How does an antibody grip a surface where hydrophobic side chains lie among charges and exposed loop backbone? This site on the multi-ubiquitin domain-containing protein, built from strands and loops, poses that problem: covering nonpolar surface can also strip water from polar groups, which then need new partners.

Target sequence: MPQPHEIKITVTSALAEHPYQHDYDPQVTATSVLSDSLTAFGFASDGTTRYYLFHDGHEIPPEATVGELAGHAKALHLKLRTETTNG

Starting antibody Fv: VH: EVQLVQSGAEVKKPGASVKVSCKASGYINIISLYHWVRQAPGQGLEWIGYILFSSGKATYRRKFQGRVTMTADTSTSTVYMELSSLRSEDTAVYYCARANVNTGDLEYWGQGTLVTVSS VL: DVQVTQSPSSLSASVGDRVTITCRSSQSLEDGFGVYLLSWYLHKPGKAPQLLIYEASNRASGVPDRFSGSGSGTDFTLTISSLQPEDFATYYCQQHLELRLTFGQGTKVEIK

This is the structural model for those sequences.
């Protein structure tokens, strides 16, 4: 069971068969959630591929916290997206 | 633009194996997911499995589990599908297709490889 | 597993006709964000399949305006508003809510 102040995050990707799910403390940042998601999906980082989390029609800023994103909700669904900066 | 070029047609006997290649050219995303799909004569499209290019991790349709192996060679931007213990019903055109990294639809397809299994 | 079923299996039509093909899935194809993960493909003998519609209603790049997709939940439709000679082909719906993809059995559109 989640602890009283934890928020269940679900991250999905078009390239992953199963979502990544984890209970996070509200102060955890989107950067940390993204990193955990990449590890769970087995996605490589090479400095030319930019990954980001997507929610409610917008890219999530890396410094945003799970608590800020969820507001009063106890669960949040995010989409992992990619953008190539190399052209 | 991305192009997928597959290896040429193959004629095989029952019990043999075939290995089809699919070489990608143009822009190659480090996270690329390739599906293999076949069409037997008079039949519809049948999904075989997929491979994640960067990790080499593959997932197969249950009916092919144990007979199919998918591999990736990052140095040549090529993915492979090998089907073993061939039967006459494996006669089909085999396609590789690359999923769009954000939407998951199959936006790029190879030209197809005819594999004929006959005695 | 998620199954998809097309109707009809075949149809005969003339150039200029409006053609409608339906696809029904065994469960909702909604991804949790209001997007339906249903694609439509065109396939001619001797050629690779071609993506027409993605996410139920979006035309792929280069696909003519006469092709449109609609639907939600479990029920989806591909419409060709005015059939052209190059549109005689077999059409497939395909779900990728699960990466274990499934295709409909196909709908062959033949010249009348």
């Amino acid at each position: 069971m989640p602890q009283p102040h934890e928020i269940k995050i679900t991250v999905t990707s078009a390239l992953a068969e199963h979502p990544y799910q984890h209970d996070y403390d509200p102060q955890v940042t989107a950067t940390s959630v993204l990193s955990d998601s990449l590890t769970a999906f087995g996605f490589a980082s090479d400095g030319t591929t930019r990954y980001y989390l997507f929610h409610d029609g917008h890219e999530i800023p890396p410094e945003a916290t799970v608590g800020e994103l969820a507001g009063h909700a106890k669960a949040l669904h995010l989409k992992l997206r990619t953008e190539t900066t190399n052209g | 633009e991305v192009q997928l070029v597959q290896s040429g047609a193959e004629v095989k006997k029952p019990g043999a194996s075939v290995k089809v290649s699919c070489k990608a050219s143009g822009y190659i995303n480090i996270i690329s997911l390739y599906h293999w799909v076949r069409q037997a004569p008079g039949q519809g499209l049948e999904w075989i499995g997929y491979i994640l290019f960067s990790s080499g991790k593959a997932t197969y349709r249950r009916k092919f589990q144990g007979r199919v192996t998918m591999t990736a060679d990052t140095s040549t931007s090529t993915v492979y599908m090998e089907l073993s213990s061939l039967r006459s019903e494996d006669t089909a055109v085999y396609y590789c297709a690359r999923a769009n990294v954000n939407t998951g639809d199959l936006e790029y397809w190879g030209q197809g490889t005819l594999v004929t299994v006959s005695s | 597993d998620v199954q998809v079923t097309q109707s009809p299996s075949s149809l005969s039509a003339s150039v200029g006709d409006r053609v409608t093909i339906t696809c029904r899935s065994s469960q909702s194809l909604e991804d949790g964000f209001g997007v339906y993960l249903l694609s439509w493909y065109l396939h001619k003998p001797g050629k690779a399949p071609q993506l027409l519609i993605y996410e139920a209603s979006n035309r792929a790049s280069g696909v003519p305006d006469r092709f449109s997709g609609s639907g939600s939940g479990t029920d989806f439709t591909l419409t060709i508003s005015s059939l052209q000679p190059e549109d005689f082909a077999t059409y497939y719906c395909q779900q990728h809510l699960e990466l274990r993809l499934t295709f409909g059995q196909g709908t062959k559109v033949e010249i009348k």

All structures and binding effects described here are computed, and none has been measured. Numbering runs sequentially along each chain. Antibody residues are marked heavy or light, and unmarked residues belong to the target. Each mutant is made from and compared with the reference, the best design so far.

What happens when heavy L52D and heavy N102Y are combined? Heavy L52 in CDR-H2 grazes F43, while heavy N102 in CDR-H3 rests against R81 and hydrogen-bonds to the T82 backbone. The mutant scores far below the reference and is dropped. Its binding geometry cannot be modelled with confidence. A lost hydrogen bond or a charge beside F43 could be responsible, but the two substitutions cannot be judged separately.

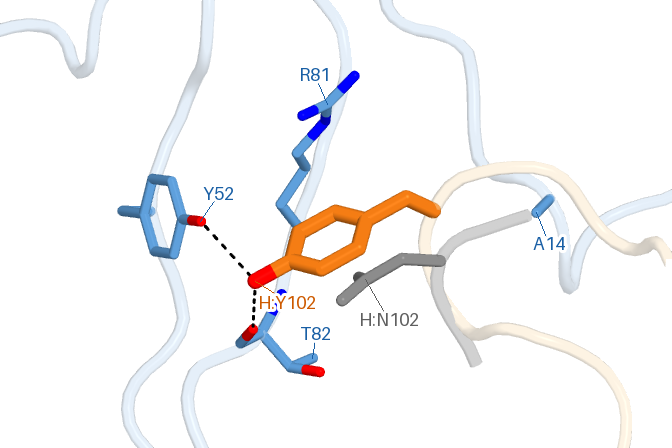
Heavy N102Y is shown with the old side chain in gray, the new one in orange, and target A14, Y52, R81 and T82 in blue. These views use one predicted model apiece and draw its polar contacts as dashes; the text goes by what most predictions agree on, which may be fewer bonds.

How does the charge reversal light D31K fare, given that this CDR-L1 aspartate forms a salt bridge with K79? Predicted binding is about the same, and the reference stays. The lysine lies against T12 and hydrogen-bonds to the S13 backbone, while heavy T59 gains a hydrogen bond to E17. These contacts may offset the lost bridge.

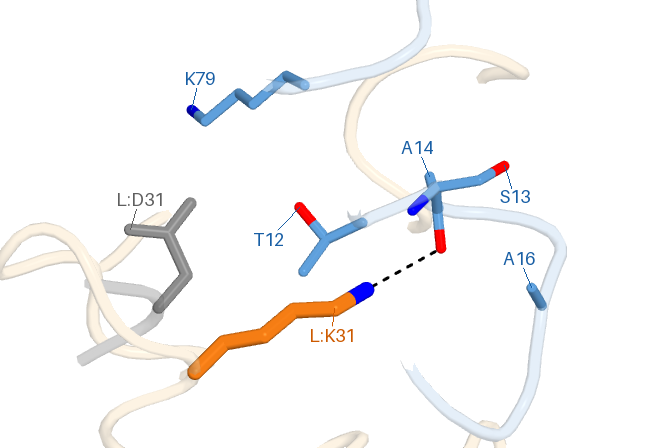
Light D31K is shown with target T12, S13, A14, A16 and K79.

What follows from pairing heavy V101A with light E98N? The CDR-H3 valine touches L15 and T82, and the CDR-L3 glutamate has no steady partner on the target. This mutant is a better predicted binder and becomes the reference. The alanine retains only L15, the asparagine skims E17, and heavy I31 gains T49, although heavy Y50 loses its hydrogen bond to E17. Less crowding near T82 or less negative charge near E17 might help, but neither substitution is tested alone.

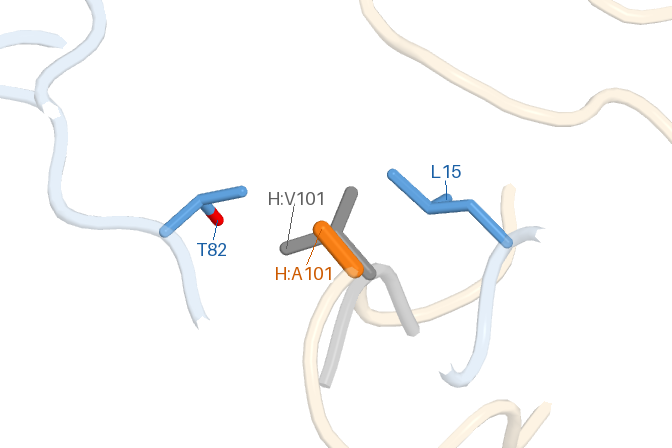
Heavy V101A is shown with target L15 and T82.

What does heavy G104N do at a CDR-H3 glycine that only brushes A14? It is computed to be unfavorable, so glycine stays. The asparagine has equally little contact with A14, while heavy I31 loses T49 and heavy L52 loses F43. The loop may need glycine's flexibility to seat its neighbors.

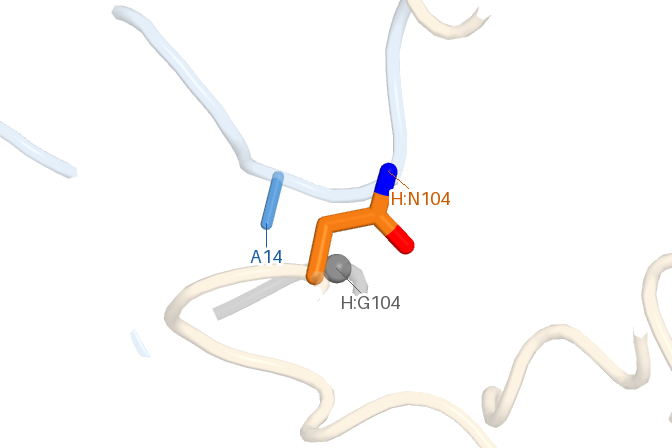
Heavy G104N is shown beside target A14.

Does light H96N matter, when this CDR-L3 histidine makes no lasting target contact? The mutant scores level with the reference and is not kept. The asparagine also lacks a steady partner, which probably explains the result, despite new contacts from heavy Y27 to G87 and light F33 to L78.

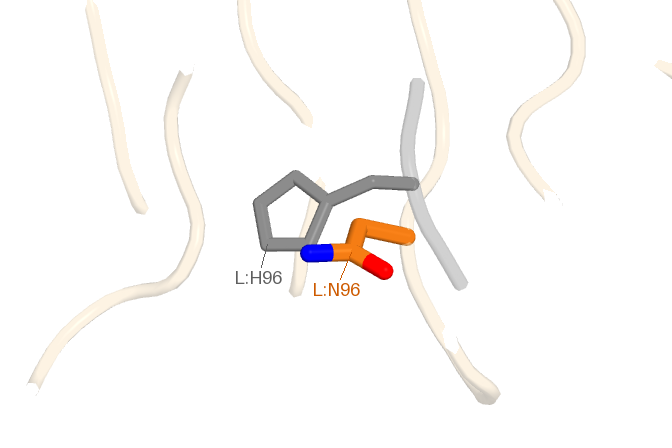
Light H96N is shown, with no target residue near enough to draw.

What if heavy L33N puts an amide where a CDR-H1 leucine leans on L15? By the model, the mutant is about as likely to bind, and leucine is retained. The asparagine still touches L15 and adds a hydrogen bond to its backbone, perhaps repaying the loss of hydrophobic character.

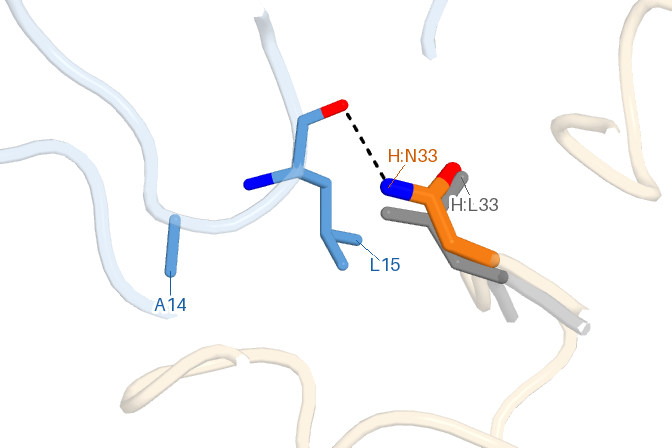
Heavy L33N is shown with target A14 and L15.

How does light N98R affect a CDR-L3 position that skims E17? The substitution is computed to be neutral and is set aside. The arginine remains at the fringe of E17 without a salt bridge, suggesting that a nearby opposite charge is not enough.

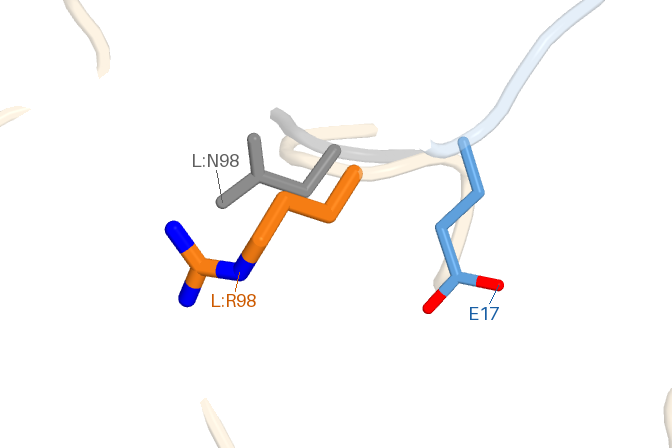
Light N98R is shown near target E17.

What comes of heavy A101F, which places a ring where the CDR-H3 alanine meets only L15? The mutant scores about the same, so alanine stays. The phenylalanine reaches L15, F43, Y51, L80, R81 and T82, but heavy I31 loses L15 and T49. The ring seems to win surface partly at a neighbor's expense.

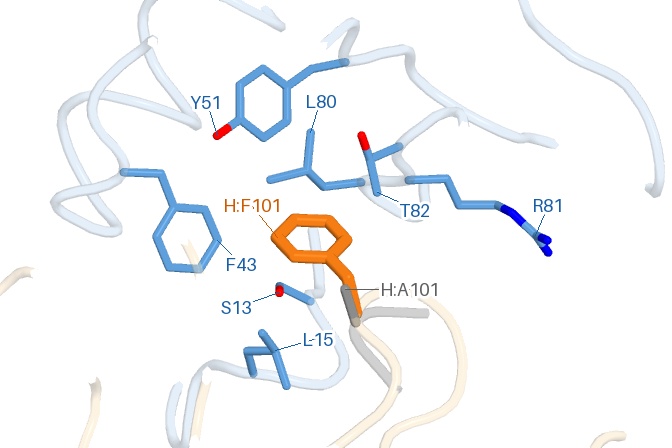
Heavy A101F is shown among target L15, F43, Y51, L80, R81 and T82.

Does heavy T59I change anything where a CDR-H2 threonine lightly touches E17? Predicted binding hardly moves, and the reference holds. The isoleucine is just as peripheral. Light D31 loses its salt bridge with K79, a further hint that this pairing is dispensable.

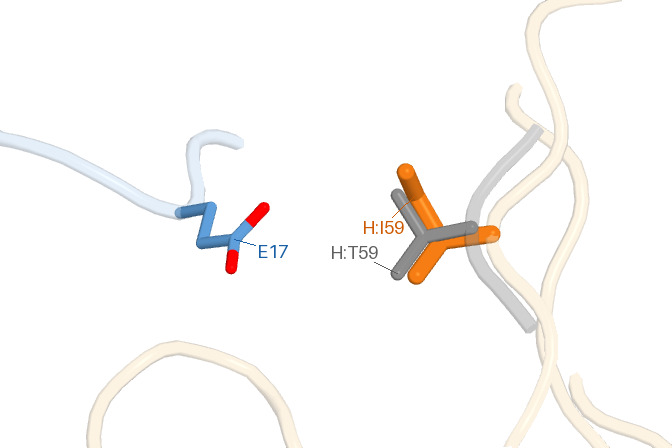
Heavy T59I is shown near target E17.

What is the effect of light F33H, at a CDR-L1 ring that lies against H77 and K79? The mutant scores above the reference and replaces it. The histidine keeps those contacts, adds L78 and hydrogen-bonds to T12. A polar ring probably suits these strands because it can both cover them and pair with a hydroxyl.

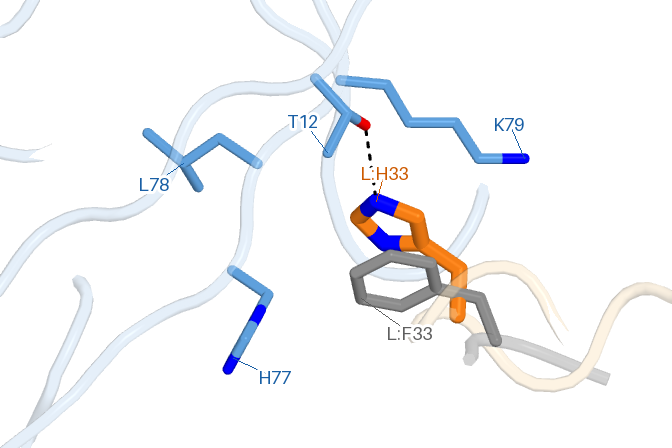
Light F33H is shown with target T12, H77, L78 and K79.

How does heavy A101I compare with the CDR-H3 alanine resting on L15? The mutant is a poorer predicted binder and is discarded. The isoleucine touches L15 and T82, as valine does in the starting design, and heavy I31 loses T49. Since phenylalanine is tolerated, size alone is no explanation. Branching close to the backbone, shared by valine and isoleucine, may fit badly here.

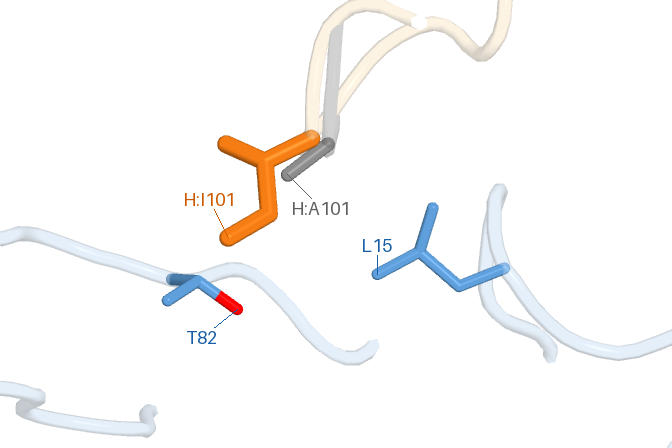
Heavy A101I is shown with target L15 and T82.

What does light L99Y bring to CDR-L3, where leucine lines the loop from A14 to E17? By the model, this mutant is far less likely to bind, so leucine stays. The tyrosine hydrogen-bonds to the backbone of S13 and A16 but gives up L15, and heavy I31 loses T49 and Y51. The larger ring may shift the antibody at a cost that its new bonds cannot repay.

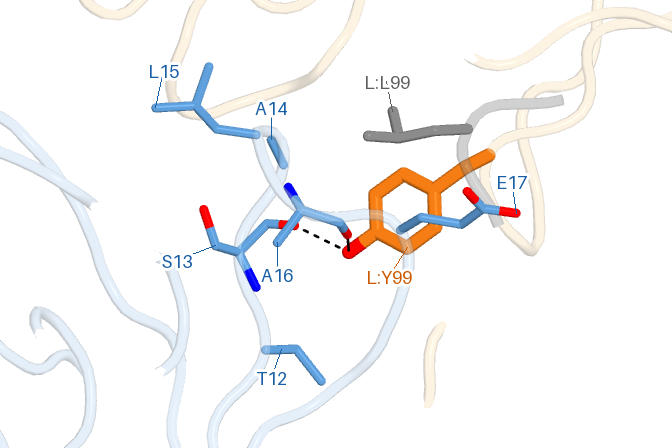
Light L99Y is shown along target T12 through E17.

What happens when heavy I31D sets a charge in CDR-H1, where isoleucine contacts L15, T49, Y51 and T82? The substitution is computed to be favorable and joins the reference. The aspartate sits against F43, A44 and Y51, and hydrogen-bonds to Y51 and the backbone of A44 and S45. Heavy N29 also gains T49. Backbone amides and a tyrosine hydroxyl plausibly give the carboxylate the donors it needs in place of water.

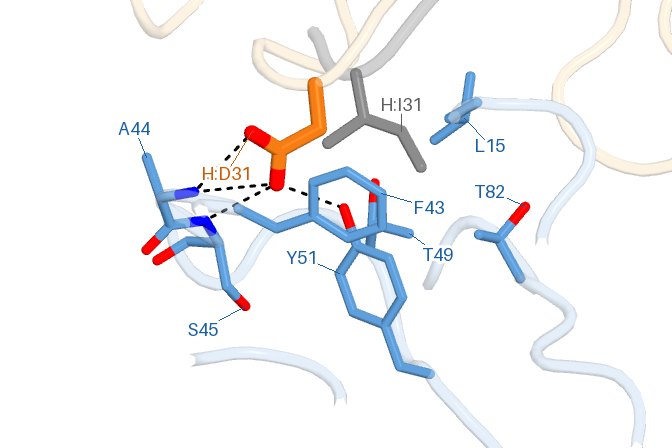
Heavy I31D is shown with target L15, F43, A44, S45, T49, Y51 and T82.

How does light D31P fare in place of the CDR-L1 aspartate paired with K79? It scores far below the reference, and aspartate is kept. The proline finds no steady contact, and light H33 loses its hydrogen bond to T12 along with its hold on L78 and K79. Because other mutants lose the salt bridge at little predicted cost, distortion of the loop is the likelier cause.

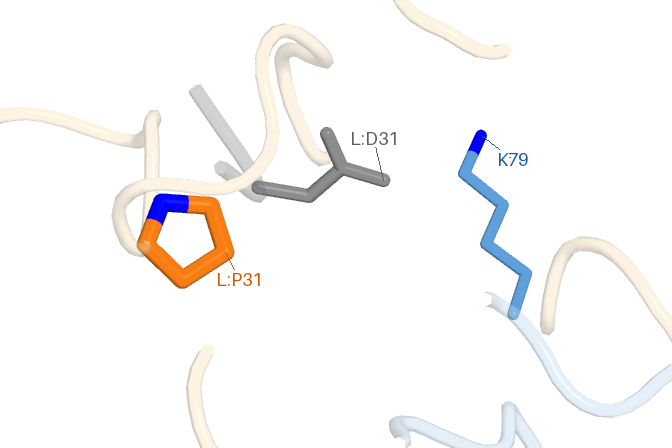
Light D31P is shown beside target K79.

What does light V35S do where a CDR-L1 valine just reaches K79? The mutant is a comparable predicted binder and is not carried forward. Serine makes similarly slight contact, so this position probably contributes little.

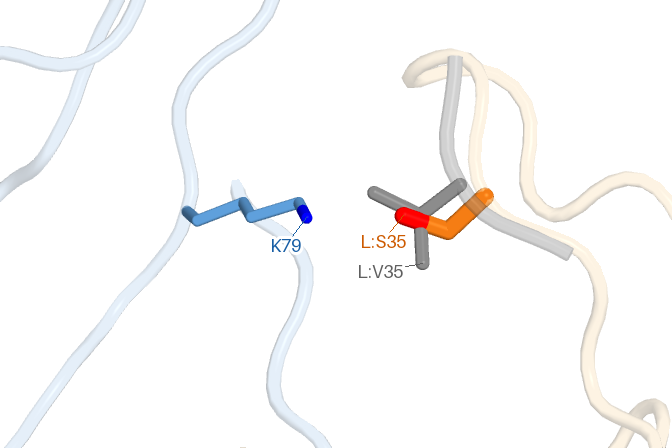
Light V35S is shown near target K79.

The best design overall carries heavy I31D, heavy V101A, light F33H and light E98N. It scores far above the starting antibody, and its interface is modelled with confidence.

Final sequence: VH: EVQLVQSGAEVKKPGASVKVSCKASGYINIDSLYHWVRQAPGQGLEWIGYILFSSGKATYRRKFQGRVTMTADTSTSTVYMELSSLRSEDTAVYYCARANANTGDLEYWGQGTLVTVSS VL: DVQVTQSPSSLSASVGDRVTITCRSSQSLEDGHGVYLLSWYLHKPGKAPQLLIYEASNRASGVPDRFSGSGSGTDFTLTISSLQPEDFATYYCQQHLNLRLTFGQGTKVEIK

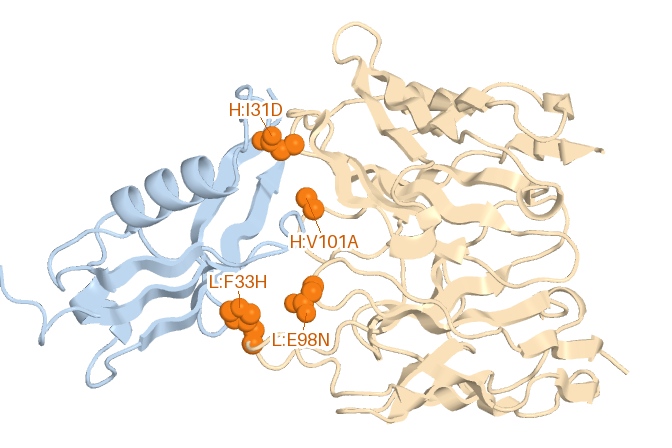
The final complex is shown with the target in pale blue, the antibody in pale orange, and side chains that differ from the start as orange spheres.

The predictions favor a binder that combines nonpolar contact around L15 with well-placed polar groups. Heavy position 31 suits an aspartate facing Y51 and the A44 and S45 backbone, and light position 33 suits a histidine spanning T12 and H77 through K79. Around L15, the favored design has leucine at light 99 and alanine at heavy 101, where phenylalanine is also tolerated, while heavy 33 accepts leucine or asparagine. Heavy N29 on T49, heavy L52 on F43, heavy N102 on R81 and T82, and a salt bridge from light R100 to E17 also support the modelled interface, though none is tested alone. Light D31 pairs with K79, but its loop's shape appears to matter more than its charge.

The predictions argue against proline at light 31, tyrosine at light 99, isoleucine at heavy 101, asparagine in place of heavy G104, and heavy L52D combined with heavy N102Y. Extra contacts at one position seem to be worth little when they unseat a neighbor.